Interviewer: What is the target, and where does the binder sit?

Designer: The target is a CENP-V/GFA domain-containing protein, possibly a single domain of it. A helical minibinder of 72 residues lies across a largely looped stretch of its surface and its C-terminal end. Every structure and outcome here is a computer prediction, with no measurement of binding behind it.

Interviewer: The target sequence is: MPLIASCHCGATKIQAPVPTSATECNCTYCARTGAVWAYYKPGEMQMLSQEGEATYSASEAGNLHHFCGRCGMQTWGESPDWASVYNVDGTPKPGFEAGSFPSARIHALNLRLVDDLDWSAIAVEKVDGRNSW

The starting binder is: GDEELRERAERLIRKIRRIVERKNVGNEAYRNSLAHKFSQLIMIAKRIGDPEIIRQLRELQERLEERLEEKQ

Predicted complex (target, then binder):
């Protein structure tokens, strides 16, 4: 059964599959939000409502943070899917040139916005984004 | 100039090494970060041609391959 994430005021509601894993990042942005991220491909999340949604970009290449402009809750983010263009060793995949910027995105949902989530069923990995991004 | 690119390459090398040696390289966030960082390091290595940067790039790529095979 899919989960529903909601900001505090209810203006943003997002439906998504229940994840089996999630990421808690210690980068300076994520640490301030307290967010716990589940990752999805475009189309796997359904935006049930996005009234008053706002965005923030920390000037990092193509990363975009979405939040509720009414109540301030960090709802979801999106970033370039670098793996869609490059192999994990950095060489371009067939059909791409060095220096290509991905058109594909990765979506991230803040699981802190899900009421009654069974955290014991989710493998949360702490990721060292402060030293790895 | 080249000094700025060399400094950026050194930071990329340190970050890549930390991920490849110490993190779960099966995690999609780390894999996406590696694809990005390695691609940037490759571009810098080609642009400035520093033999030490090229050597470390190759070493890290070999180590990554070893780590990915360990998952199998």

What does the binder replacement R18H do in helix 1?

Designer: It leaves predicted binding about level. Histidine keeps arginine's contact with target N131 but gives up the salt bridge to target D128, which suggests that this charge pair is dispensable here. The starting binder remains the template, the best design so far, from which each candidate is made.

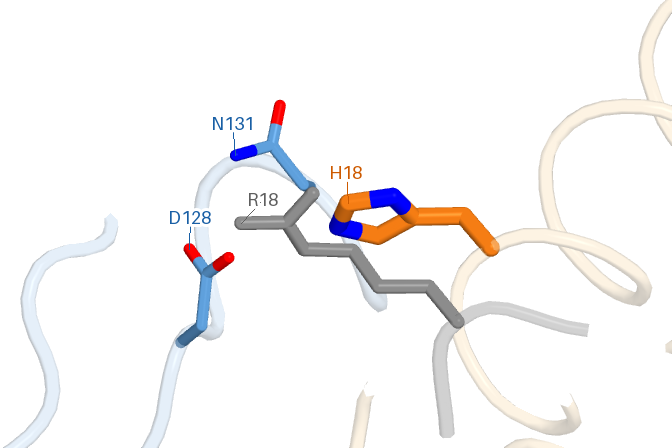
R18H beside target D128 and N131, with the old side chain gray, the new one orange and target residues blue. In every panel, a dashed line is a polar contact in that particular model; the text counts only contacts that most of the models share.

Interviewer: And A45P, in helix 2?

Designer: That brings a large predicted loss, with no reliable placement of the binder. A45 has no steady contact with the target, so the cause probably lies within the binder: proline lacks the backbone NH that a helix needs for hydrogen bonding.

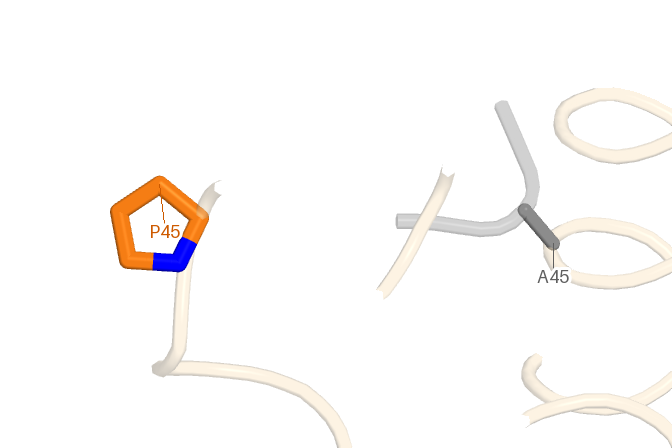
A45P overlaid on the template's pose, with no target residue near enough to draw.

Interviewer: How does Y30K fare in the same helix?

Designer: It gives a predicted loss. Tyrosine rests against target V127, S132 and W133 and hydrogen-bonds to the D128 backbone, whereas lysine only grazes V127. Two contacts appear elsewhere, but binder K23, N27 and S33 lose polar links. A flexible, charged chain seems a poor substitute for the broad ring.

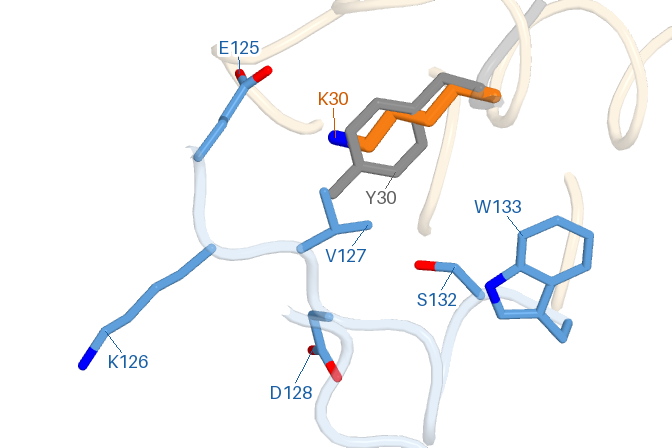
Y30K with target V127, D128, S132 and W133.

Interviewer: What about N32F, two residues along?

Designer: This candidate also shows a predicted loss. Asparagine hydrogen-bonds to the target backbone at P80, W82 and A83. Phenylalanine lies against target D81, W82 and I106 but cannot make those bonds, which probably matter more than added bulk. Contacts also shift around the target's C-terminal end.

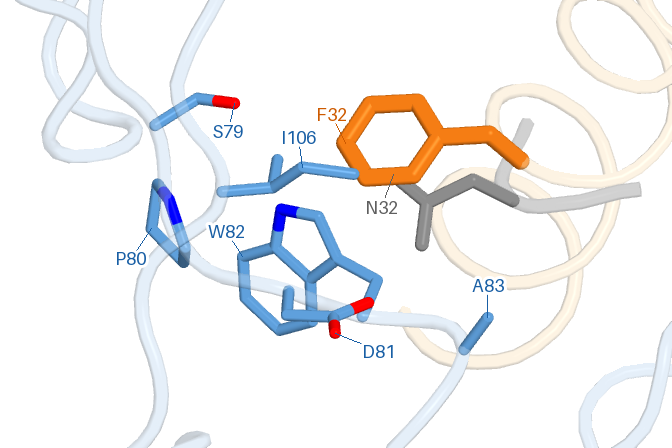
N32F with target P80, D81, W82, A83 and I106.

Interviewer: What happens with F38K, further down helix 2?

Designer: The predicted loss is large. Phenylalanine sits against target D89, and with lysine there is no dependable bound arrangement. A positive charge near an aspartate might look attractive, but it apparently cannot replace the ring's packing.

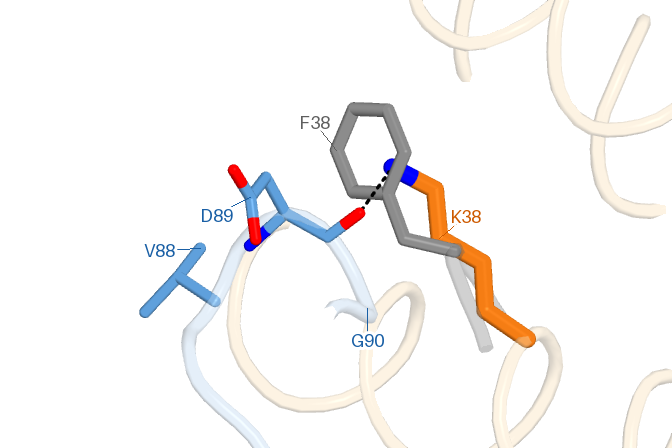
F38K with target V88, D89 and G90.

Interviewer: And A35Y, a turn earlier?

Designer: A large predicted loss follows, and the binder's position becomes uncertain. Alanine's methyl group tucks against target W82 and Y86, where there is probably too little room for tyrosine.

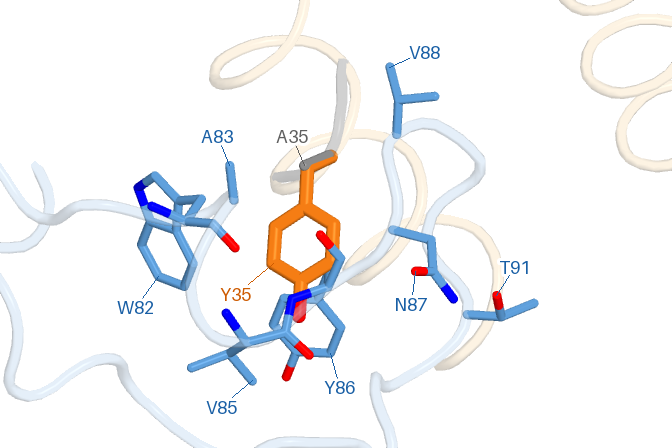
A35Y overlaid on the template's pose, with target W82, A83, Y86 and V88.

Interviewer: What does K23Q do in the loop after helix 1?

Designer: It yields a predicted gain and becomes the template. Lysine forms a salt bridge with target D128, which glutamine only brushes, but neighbouring binder N24 gains a hydrogen bond to target E125. The loop may settle in a way that more than repays the lost charge pair.

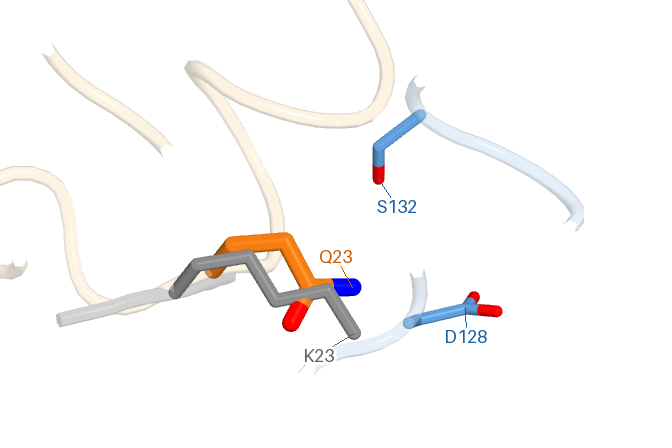
K23Q with target D128 and S132.

Interviewer: With Q23 carried forward, how does K37Y in helix 2 compare?

Designer: Predicted binding is essentially unchanged, so the template keeps K37. Tyrosine preserves the hydrogen bond to the target S132 backbone, although both this position and binder K15 lose contact with target W133. The contacts do not explain why that costs so little.

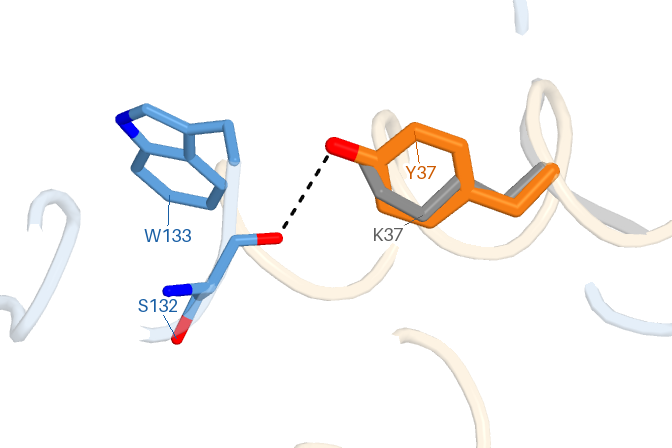
K37Y with target S132 and W133.

Interviewer: What about K15F, in helix 1?

Designer: The result is a predicted loss. Lysine lies along target W133 and hydrogen-bonds to its backbone, while phenylalanine merely skims target D128, G129 and W133. Binder R18 gains a salt bridge to D128, but Y30 loses its hydrogen bond and I19 its target contact. The ring seems to unsettle this edge of the interface.

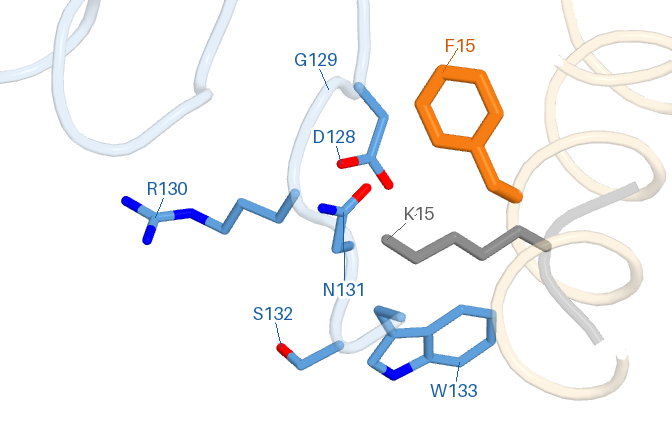
K15F with target D128, G129, S132 and W133.

Interviewer: How does A35P come out in helix 2?

Designer: It registers a predicted loss. Proline keeps alanine's contacts with target W82 and Y86 and adds A83, N87 and V88. However, binder L34 loses target V88, and Y30 loses its bond to the target backbone. Strain in the helix may outweigh the extra contact.

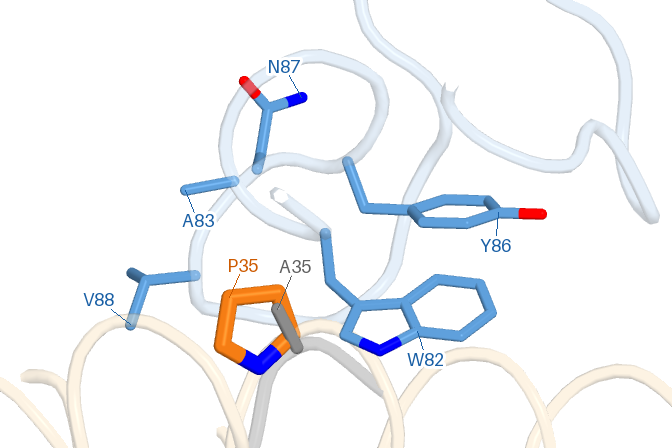
A35P with target W82, A83, Y86, N87 and V88.

Interviewer: And F38L, in that helix too?

Designer: It causes a large predicted loss, leaving no trustworthy pose. Leucine is hydrophobic, so that property alone seems insufficient. Phenylalanine's size or flat face may be what fits against target D89.

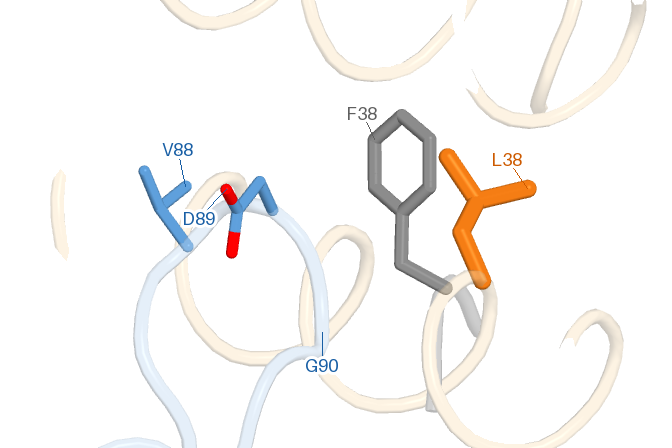
F38L overlaid on the template's pose, with target V88, D89 and G90.

Interviewer: What does F38A give?

Designer: Again a large predicted loss, with no settled placement. Alanine removes the ring that meets target D89. Together with lysine and leucine, it suggests that the ring supports the interface, the binder's own fold, or both.

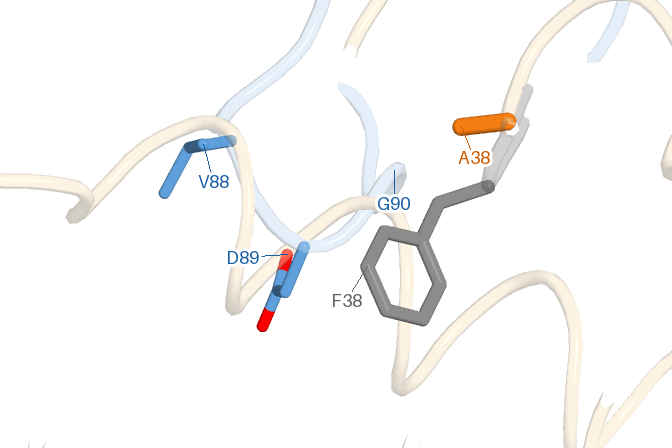
F38A overlaid on the template's pose, beside target V88, D89 and G90.

Interviewer: What about Q61K, in helix 3?

Designer: There is no appreciable predicted change, and Q61 stays. Glutamine's hydrogen bond to the target D89 backbone gives way to packing and a salt bridge with the same residue, while binder I42 loses contact with target T91. It looks like an even trade.

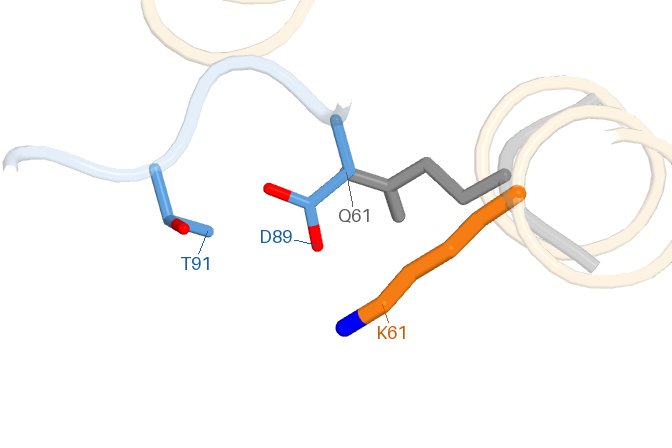
Q61K with target D89 and T91.

Interviewer: How does I19L fare in helix 1?

Designer: This candidate suffers a large predicted loss. Both side chains touch target S132, but with leucine, binder N24 loses its bond to target E125 and Y30 loses contact with S132. Moving the side chain's branch point may displace these neighbours, though the contacts hardly explain the size of the effect.

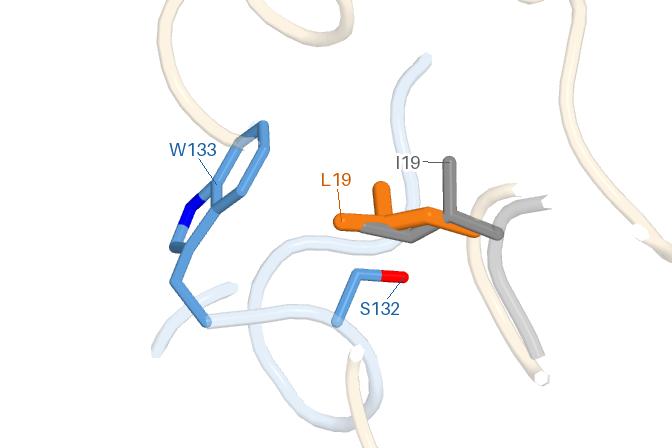
I19L with target S132 and W133.

Interviewer: And N24L, in the loop?

Designer: The predicted loss is large, and the binder cannot be placed with confidence. Leucine cannot reproduce asparagine's hydrogen bond to target E125. Asparagine also adopts backbone shapes that leucine disfavors, so the loop itself may suffer.

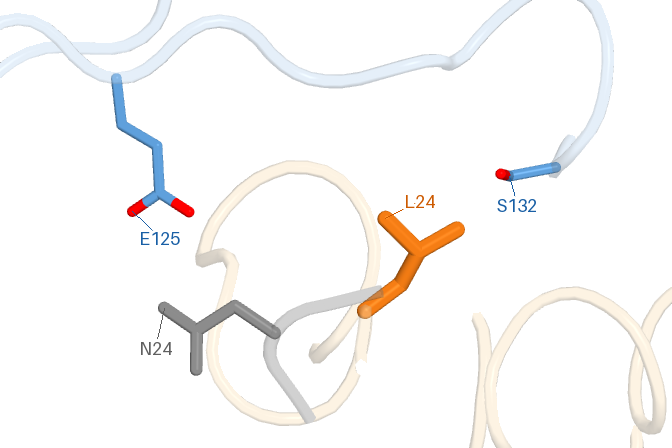
N24L overlaid on the template's pose, with target E125 and S132.

Interviewer: What does R18H do on the present template?

Designer: Here it produces a predicted gain, and H18 joins Q23 in the template. In this background arginine touches target N131 but has no salt bridge to give up. Histidine keeps that contact, hydrogen-bonds to target D128 and meets S132, which binder K15 now touches too. The same replacement is neutral alongside K23, so its value appears to depend on its neighbours.

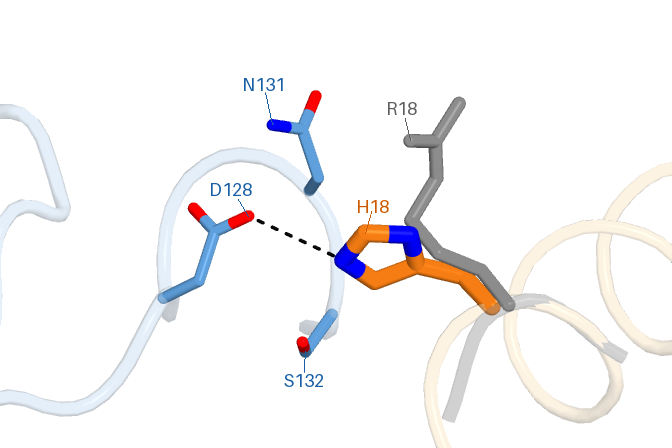
R18H with target D128, N131 and S132.

Interviewer: What about S39R, in helix 2?

Designer: It leads to a predicted loss. Serine sits against target Y86 and G90. Arginine leaves G90, reaches target W82 and hydrogen-bonds to Y86 and the G99 backbone, while binder H36 gains a bond to W82. Those additions do not explain the outcome; confining a long, charged chain may cost more than they return.

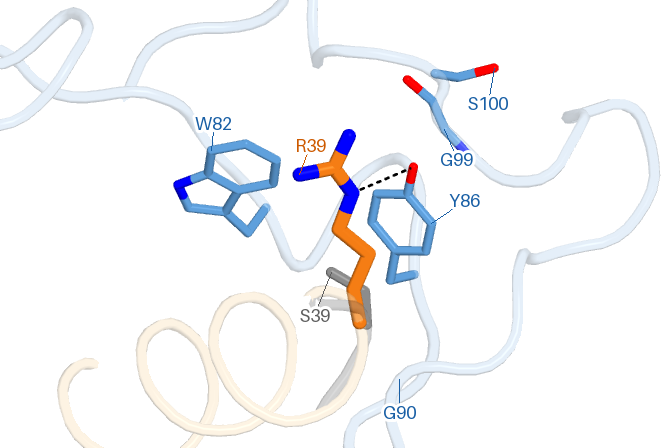
S39R with target W82, Y86, G90 and G99.

Interviewer: How does I19N compare, back in helix 1?

Designer: It comes out as a predicted loss. Asparagine keeps isoleucine's contact with target S132 and adds hydrogen bonds to its side chain and backbone, but binder K37 loses its own bond there. Since leucine also does poorly, isoleucine's particular shape seems more important than hydrophobicity alone.

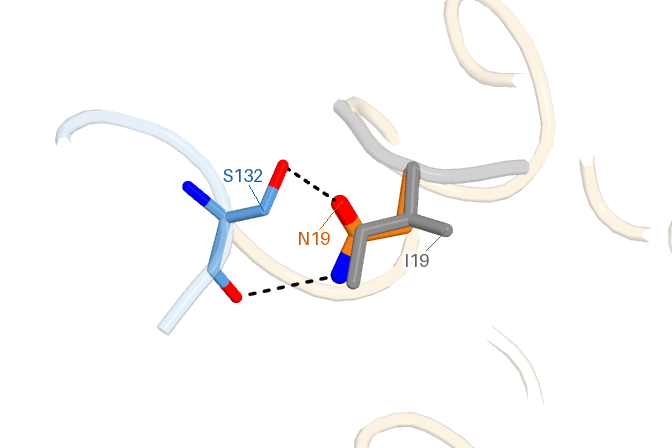
I19N with target S132.

Interviewer: And A35L, in helix 2?

Designer: That means a large predicted loss, without a credible bound pose. Like tyrosine, leucine probably overfills the space where alanine meets target W82 and Y86.

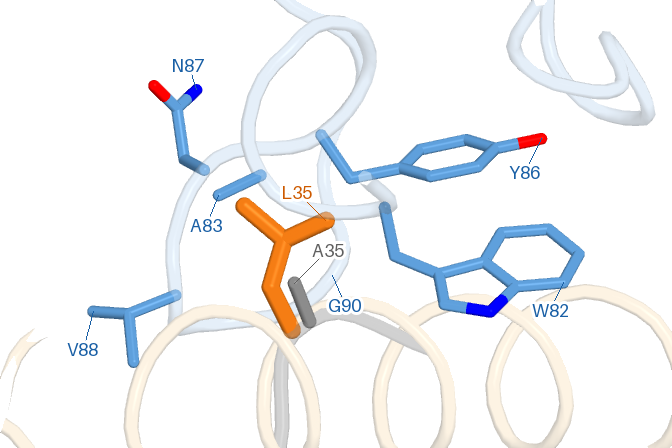
A35L overlaid on the template's pose, with target W82, A83, Y86 and V88.

Interviewer: Which design is best overall?

Designer: The one carrying R18H+K23Q, which shows a large predicted gain over the start and a confidently modelled interface. Its sequence is: GDEELRERAERLIRKIRHIVERQNVGNEAYRNSLAHKFSQLIMIAKRIGDPEIIRQLRELQERLEERLEEKQ

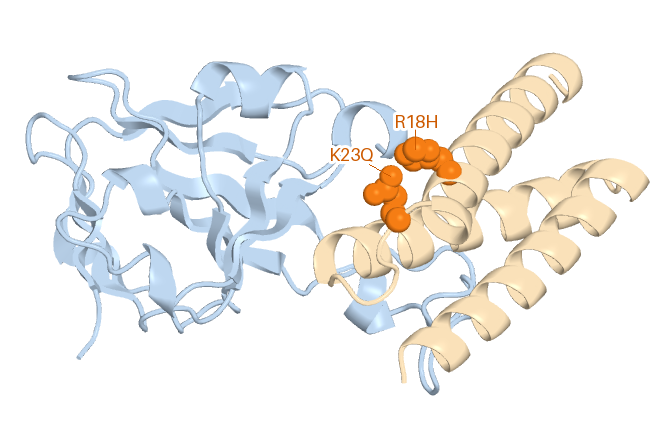
The whole final complex, with the target pale blue, the binder pale orange and the R18H+K23Q side chains as orange spheres.

Interviewer: What does this target want from a binder?

Designer: The predictions favor a closely fitted helix 2. Binder N32 offers an amide to the target backbone at P80, W82 and A83. Small side chains at binder 35 and 39 suit the surface around target Y86, and F38 supplies a ring against target D89. Binder Y30 spans target V127, S132 and W133 while bonding to the D128 backbone.

Around that C-terminal stretch, they favor isoleucine at binder 19 with polar neighbours: K15 for target W133, H18 for target D128 when Q23 is present, and N24 for target E125. Binder positions 37 and 61 are more forgiving, accepting tyrosine and lysine respectively, each of which keeps a polar link.

They disfavor proline within helix 2, bulk at binder 35 or 39, removing the rings at 30 or 38, reshaping 19, and hydrophobic replacements for the hydrogen-bonding side chains at 15, 24 and 32. Extra contacts or salt bridges alone do not assure a predicted gain; the favored side chains appear to be those that fit the available space and let their neighbours keep their bonds.